Substitutions in a minibinder against a GIY-YIG domain-containing protein

The target is a GIY-YIG domain-containing protein from Halomonadaceae.

Target sequence: MSEQLLSPKMLGYWTRDQLHDTPDESGIYCVFRAAKDPETSEMDVQELLYVGEHRSARYGLEHHEDHDQWEAFLQPGEEVWYAVGLAGHANRERLAAAMINAHKPRFNNHSEYRDRFPFDETTVHIYGKKHKLQSIFTVERQD

Starting binder sequence: NSLAEDLRKVRILLRHYKQFRRSGNHTEEEAAEFVEAMQQYLIKHGAAGVIPELLKQVEEFDNQ

The two are predicted to dock like this:
């Protein structure tokens, strides 16, 4: 049995012009829609759009093919914000899969992980820049 | 849920909390948020009745 806890600290937020400042390290990345919060009048995360992973989060983000797609989805005044959670190669795909399975981001519509989880039971605790992410959740194997 | 199932959730959550605290990679505000998140997790899964046990064990760990 390979039950596991993953506890990523989400670092962020960056905008597209700031992606050169993201970690050049192994991890997942989260792409968010940010908009003015009606209660505070401050920009904040409103929706998780996409979860990806790469052995260099910076490279994966800087060279991602879908930036224009994410930006075209937004209304005037909204922005795309990015966060990174570091994870070694052994757990990177498992962490991304758990995030996709639990949150079902709209731009992960082609990911098998929305409906399948081919890993042993995984518990995730997310801290740091985690607005609109579940703080603790468990995903069970579902092949 | 049976009481045994709910207490198993407390044991699992507490193990994760201890690992998180031992890492040192957090602020005290983040630790307080973790404790709150564990409570919300128990409520979500119909295990609110064991929250006092969770909090007791968190306090005991933090005061060591």
């Amino acid at each position: 049995m390979s039950e596991q806890l993953l506890s990523p600290k989400m670092l962020g937020y960056w905008t597209r012009d700031q992606l050169h400042d993201t970690p050049d390290e192994s991890g997942i990345y989260c792409v968010f829609r940010a908009a003015k919060d009606p209660e505070t009048s401050e920009m904040d995360v409103q929706e998780l759009l996409y979860v990806g992973e790469h052995r260099s989060a910076r490279y994966g983000l800087e060279h991602h093919e879908d930036h224009d797609q994410w930006e075209a989805f937004l209304q005037p005044g909204e922005e795309v914000w990015y966060a990174v959670g570091l994870a070694g190669h052994a757990n990177r795909e498992r962490l991304a899969a758990a995030m996709i399975n639990a949150h079902k981001p709209r731009f992960n519509n082609h990911s098998e992980y929305r409906d399948r989880f081919p890993f042993d039971e995984t518990t995730v605790h997310i801290y740091g820049k985690k607005h609109k992410l579940q703080s603790i959740f468990t995903v069970e194997r579902q092949d | 849920n049976s009481l045994a199932e709910d207490l198993r959730k407390v044991r699992i959550l507490l193990r994760h909390y201890k690992q998180f605290r031992r890492s040192g990679n957090h602020t005290e505000e983040e630790a307080a948020e973790f404790v709150e998140a564990m409570q919300q997790y128990l409520i979500k899964h119909g295990a609110a009745g064991v929250i006092p046990e969770l909090l007791k064990q968190v306090e005991e760990f933090d005061n060591q």

Every structure here, and every gain, loss or tie in binding, is computed rather than measured.

Change the binder's leucine 13 to glycine and it ends up a weaker predicted binder than the starting design, our first baseline. Leu13, in helix 1, rests against target Ile136, and the mutant cannot be placed reliably on the target. Glycine removes that nonpolar side chain and may also loosen the helix.

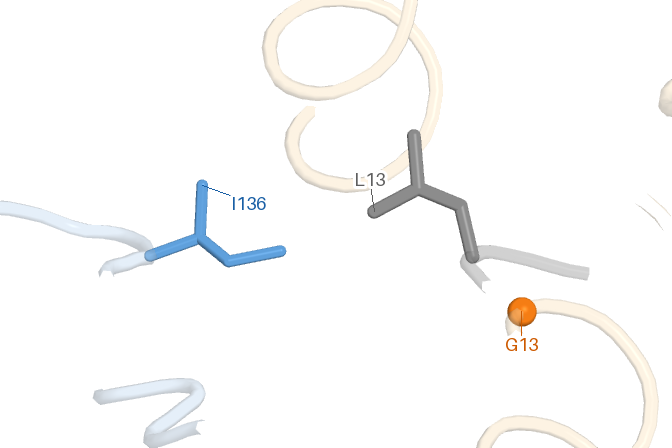
Leucine 13 to glycine beside target Ile136, with the old side chain gray, the new residue orange and target residues blue. Here and below, any dashes link polar atoms that lie close in one sampled model; the description keeps to bonds found in a majority of the models.

The glutamate 30 to arginine mutant is predicted to lose affinity. Glu30, in helix 2, only grazes target Lys9, Tyr127 and Gly128, and with arginine the binding arrangement becomes uncertain. A positive charge near target Lys9 may be unwelcome.

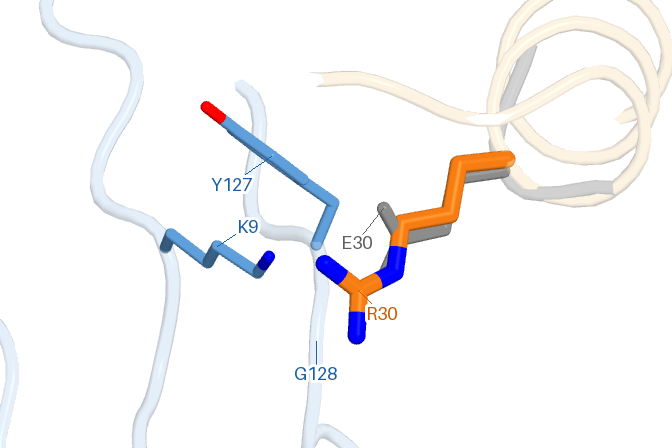
Glutamate 30 to arginine, overlaid on the baseline pose, with target Lys9, Tyr127 and Gly128.

Carrying histidine 16 to asparagine and phenylalanine 20 to tyrosine, the binder is expected to be weaker than the baseline. In helix 1, His16 lies against target Leu5 and Thr123, and Phe20 against target His125 and Tyr127. The mutant has no dependable placement. Both substitutions could disturb this packing, but their effects cannot be separated.

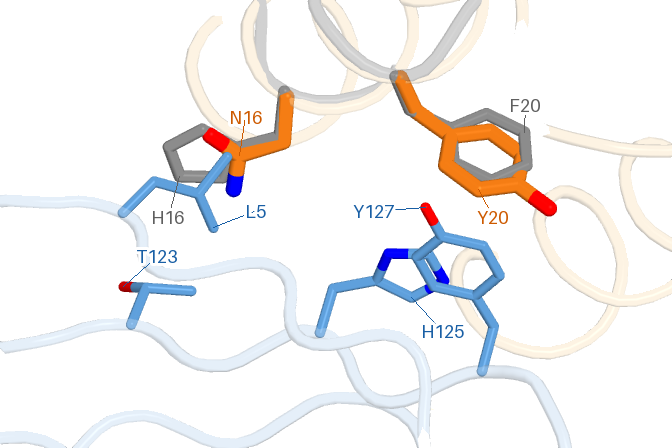
Histidine 16 to asparagine and phenylalanine 20 to tyrosine, overlaid on the baseline pose, with target Leu5, Thr123, His125 and Tyr127.

The next mutant pairs phenylalanine 34 to methionine with isoleucine 51 to valine; predicted binding is greatly enhanced. In helix 2, Phe34 touches target His125 and Ile136, whereas Met34 keeps only His125, and binder Glu33 loses its salt bridge to target Lys130. Position 51, in helix 3, makes no lasting target contact either way. These contacts do not explain the gain, and neither substitution can be credited alone. Both enter the baseline.

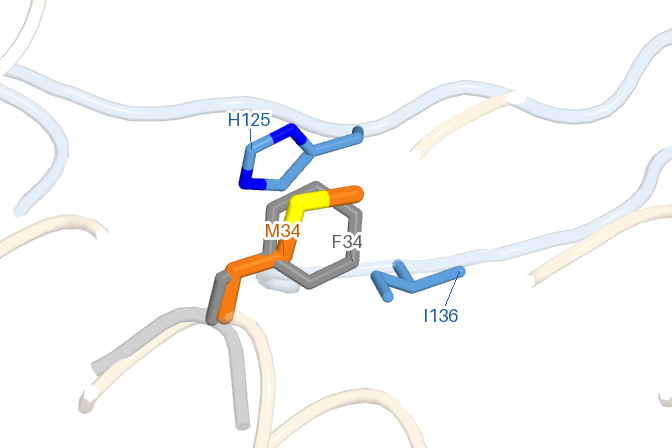
Phenylalanine 34 to methionine, with target His125 and Ile136.

Following isoleucine 12 to lysine, the binder is predicted to bind about as tightly as the baseline. Ile12, in helix 1, brushes target Glu3 and Leu5; Lys12 forms a salt bridge with target Glu121 and a hydrogen bond to Thr123. Binder Lys44 gains a hydrogen bond to target Gln134, but binder Arg8 loses its bridge to Glu121, so the changes may cancel. Ile12 stays.

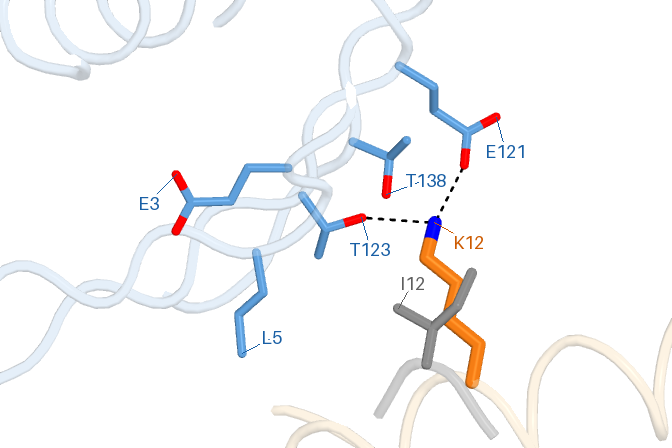
Isoleucine 12 to lysine, with target Glu3, Leu5, Glu121 and Thr123.

Change tyrosine 41 to glutamine and the modelled binder ends up far weaker. Tyr41, in helix 2, lies against target Ile136 and Phe137 and hydrogen-bonds to Thr138. Gln41 retains only Ile136, which binder Met38 no longer touches. Glutamine apparently cannot replace a broad ring tipped with a hydroxyl.

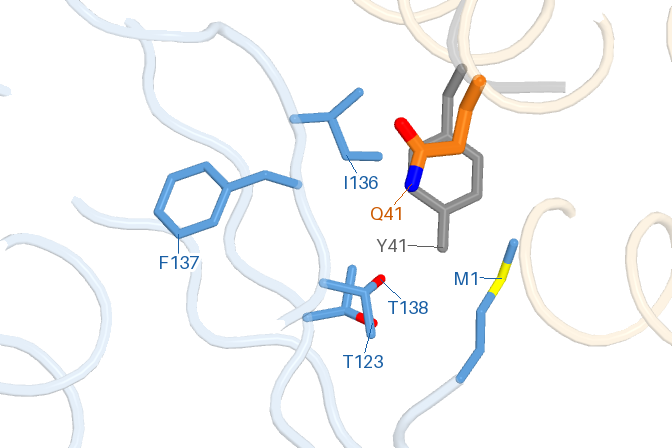
Tyrosine 41 to glutamine, with target Ile136, Phe137 and Thr138.

The leucine 13 to tyrosine mutant suffers a large loss of predicted affinity. Leucine meets target Ile136, but tyrosine yields no trustworthy complex. Since glycine also fares poorly, this position seems to need a nonpolar side chain of intermediate size.

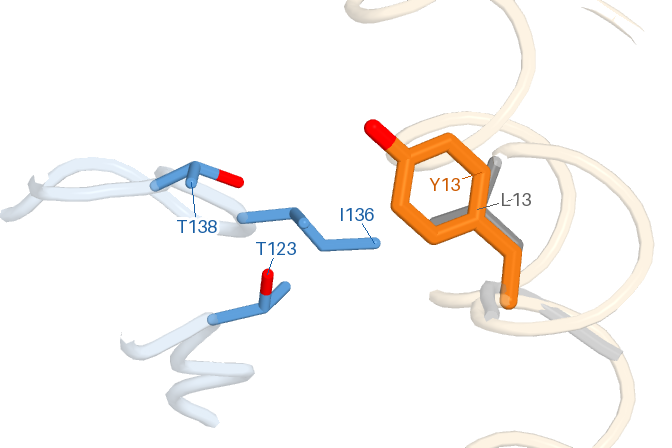
Leucine 13 to tyrosine, overlaid on the baseline pose, with target Thr123, Ile136 and Thr138.

Carrying glutamate 30 to tyrosine, the binder is predicted to be weaker than the baseline. Glu30 now rests on target Tyr127, and Tyr30 extends that contact to Lys9 and Gly128. Elsewhere, binder Lys44 gains a hydrogen bond to target Gln134, while binder Arg8 loses target Glu121. Wider contact need not mean a better design; perhaps the negative charge is useful near target Lys9.

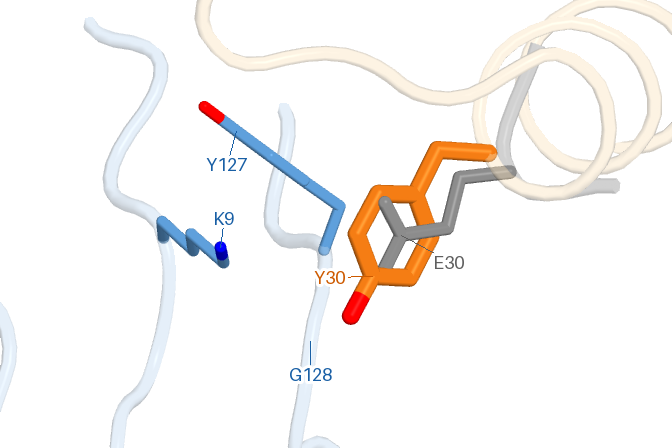
Glutamate 30 to tyrosine, with target Lys9, Tyr127 and Gly128.

Another mutant combines arginine 8 to asparagine with tyrosine 41 to glutamine; computed binding is greatly diminished. Arg8, in helix 1, forms salt bridges with target Glu3 and Glu121, whereas the short, neutral Asn8 holds neither. Gln41 moves to target Thr123 as the binder shifts, and new polar contacts elsewhere evidently do not compensate. Gln41 is already costly alone, so the share due to Asn8 is unclear.

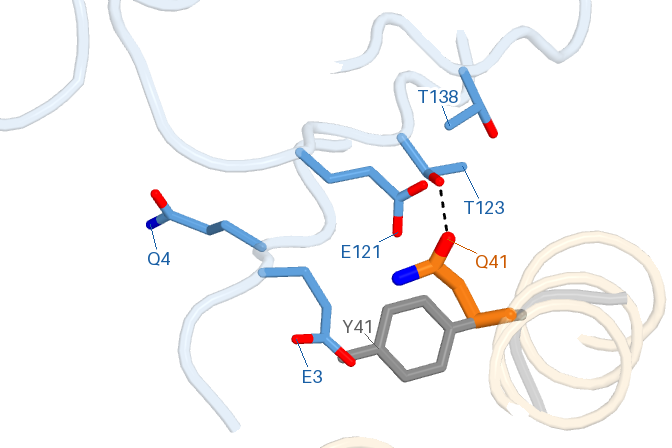
Tyrosine 41 to glutamine, with the old binder overlaid on the new pose, near target Glu121, Thr123 and Thr138.

Following alanine 37 to leucine, the binder is expected to bind far less tightly. Ala37, in helix 2, sets its methyl group against target Ile136, and the mutant finds no convincing bound position. There is probably too little room for leucine.

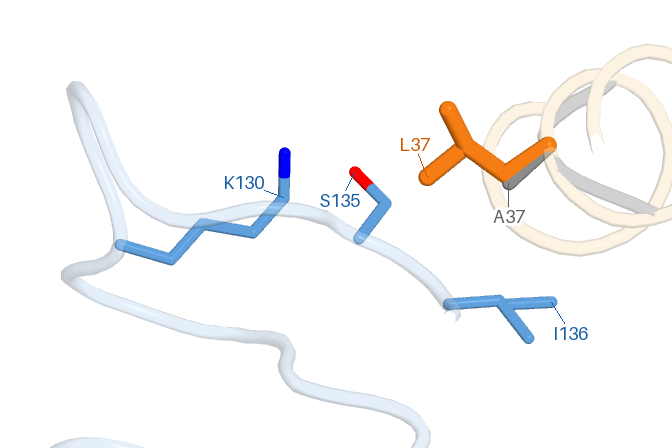
Alanine 37 to leucine, overlaid on the baseline pose, with target Lys130, Ser135 and Ile136.

Change asparagine 25 to glutamine and tyrosine 41 to serine, and the binder ends up far weaker in the prediction. Loop residue 25 keeps its backbone hydrogen bond to target Tyr127. Ser41, however, loses target Phe137 and Thr138 and scarcely reaches Ile136, from which binder Ala37 and Met38 also separate. The missing tyrosine is the likelier cause, though this pair does not isolate it.

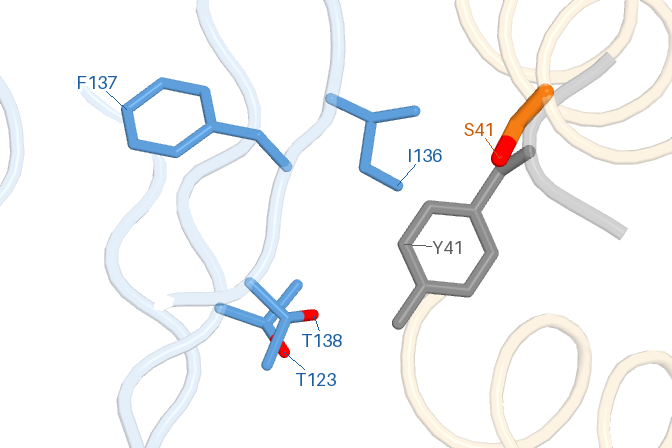
Tyrosine 41 to serine, with target Thr123, Ile136, Phe137 and Thr138.

The phenylalanine 20 to leucine mutant gains a great deal of predicted affinity and becomes the baseline. Phe20 touches target His125 and Tyr127, while Leu20 here touches only Tyr127. Binder Arg8 gives up target Glu121, but it and binder Lys9 reach target Met1, and binder Arg11 forms a salt bridge with target Glu3. The smaller side chain may let helix 1 settle more comfortably.

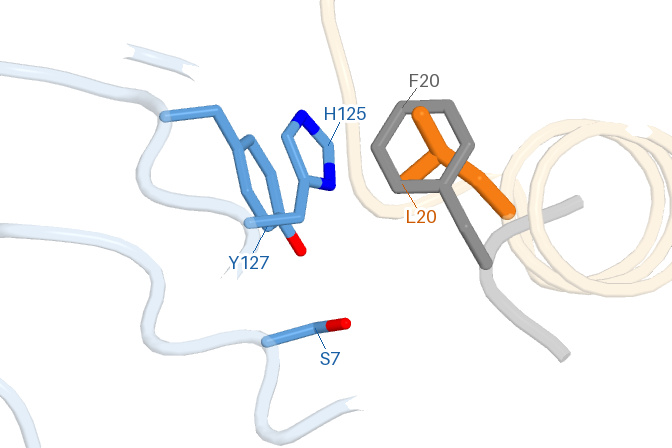
Phenylalanine 20 to leucine, with target Ser7, His125 and Tyr127.

Carrying arginine 8 to lysine, the binder is predicted to be little different from the baseline. Arg8 hydrogen-bonds to the backbone of target Met1 and pairs with Glu3, while Lys8 only skims Glu3. Binder His16 also trades target Gln4 packing and a Leu5 hydrogen bond for a bond to Ser7. Arginine's particular contacts seem dispensable, at least with the charge preserved. Arg8 stays.

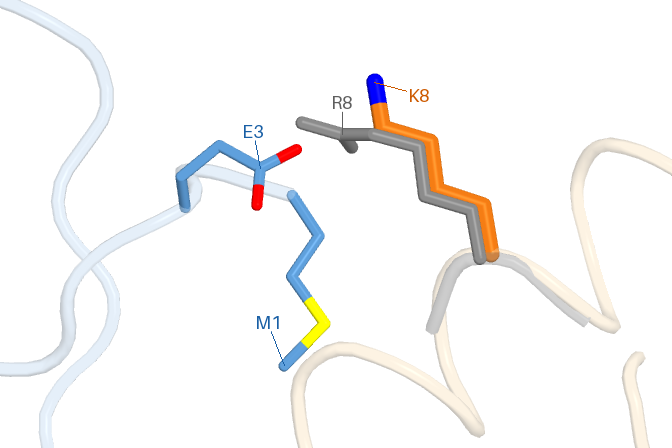
Arginine 8 to lysine, with target Met1 and Glu3.

The next mutant has asparagine 25 to aspartate and glutamate 30 to aspartate; modelled binding is sharply diminished. Asn25 hydrogen-bonds to target Lys9 and has a backbone bond to Tyr127. Asp25 forms a salt bridge with that lysine but loses the backbone bond, while Asp30 still touches target Tyr127. The binder shifts, and its Arg8 leaves target Met1 and Glu3. The rearrangement may cost more than new salt bridges return, though either substitution could be responsible.

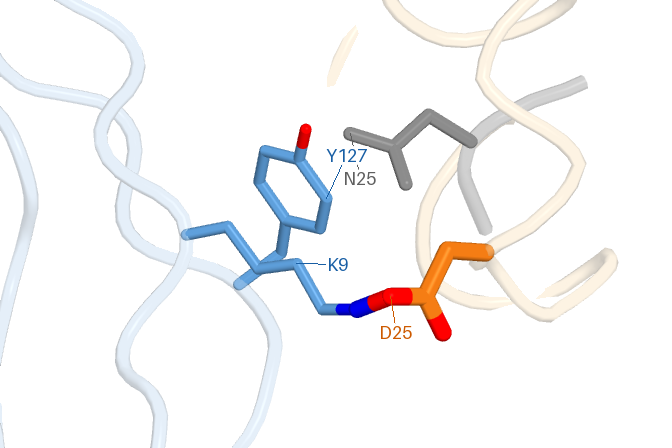
Asparagine 25 to aspartate, with target Lys9 and Tyr127.

Following histidine 16 to leucine, the binder is predicted to bind more tightly, and this mutant becomes the baseline. His16 touches target Gln4 and Leu5 and hydrogen-bonds to the Leu5 backbone. Leu16 instead spans target Leu5, Thr123 and His125, suggesting that nonpolar packing suits this strand surface. Binder Ile12 and Arg15 settle against target Thr123 and Leu5 respectively, and binder Arg8 trades target Met1 for Glu121.

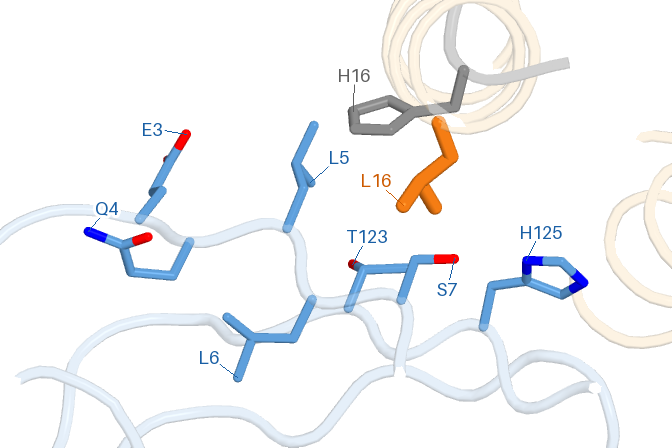
Histidine 16 to leucine, with target Gln4, Leu5, Thr123 and His125.

Change leucine 16 to tyrosine and the binder ends up with far weaker predicted binding. Leucine's fit against target Leu5, Thr123 and His125 gives way to an uncertain complex. The long aromatic side chain is probably too bulky here, and Leu16 stays.

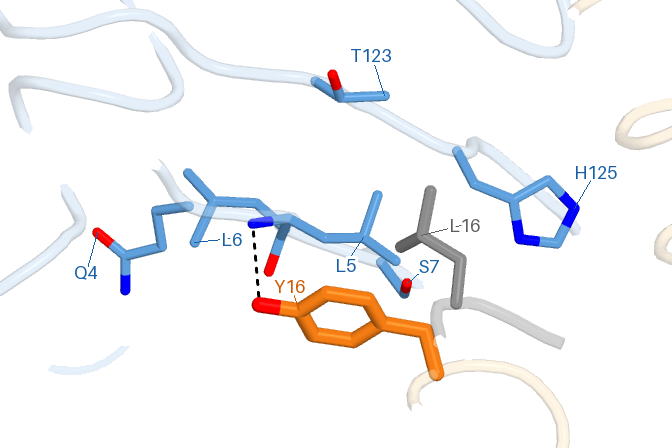
Leucine 16 to tyrosine, with target Leu5, Ser7, Thr123 and His125.

The best design overall carries histidine 16 to leucine, phenylalanine 20 to leucine, phenylalanine 34 to methionine and isoleucine 51 to valine. Its interface is modelled with confidence, and it is predicted to bind far better than the start.

Final binder sequence: NSLAEDLRKVRILLRLYKQLRRSGNHTEEEAAEMVEAMQQYLIKHGAAGVVPELLKQVEEFDNQ

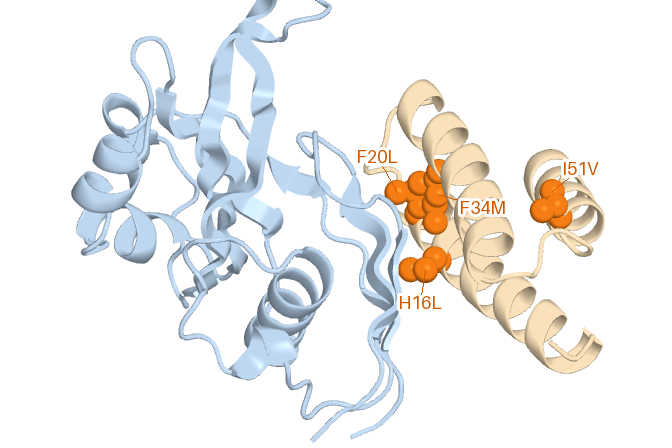
The whole final complex, with the target pale blue, the binder pale orange and side chains that differ from the start as orange spheres.

The predictions favor a binder that covers the target's strands with closely sized nonpolar side chains. On helix 1, that means leucines at 13, 16 and 20, which together meet target Leu5, Thr123, His125, Tyr127 and Ile136. On helix 2, it means a small Ala37 beside Met38 against target Ile136, and Tyr41 to reach target Ile136, Phe137 and Thr138. Binder Met34, against target His125, is supported only in combination with Val51.

Around this core, the favored design keeps Asn25 and Glu30 at target Tyr127, a positive residue at 8 near target Glu3 and Glu121, and Lys44 at target Gln134. The predictions argue against glycine at binder position 13, extra bulk at 13, 16 or 37, arginine or tyrosine at 30, aspartates at both 25 and 30, and smaller polar replacements for Tyr41. Against this target, side-chain fit appears to matter more than adding contacts.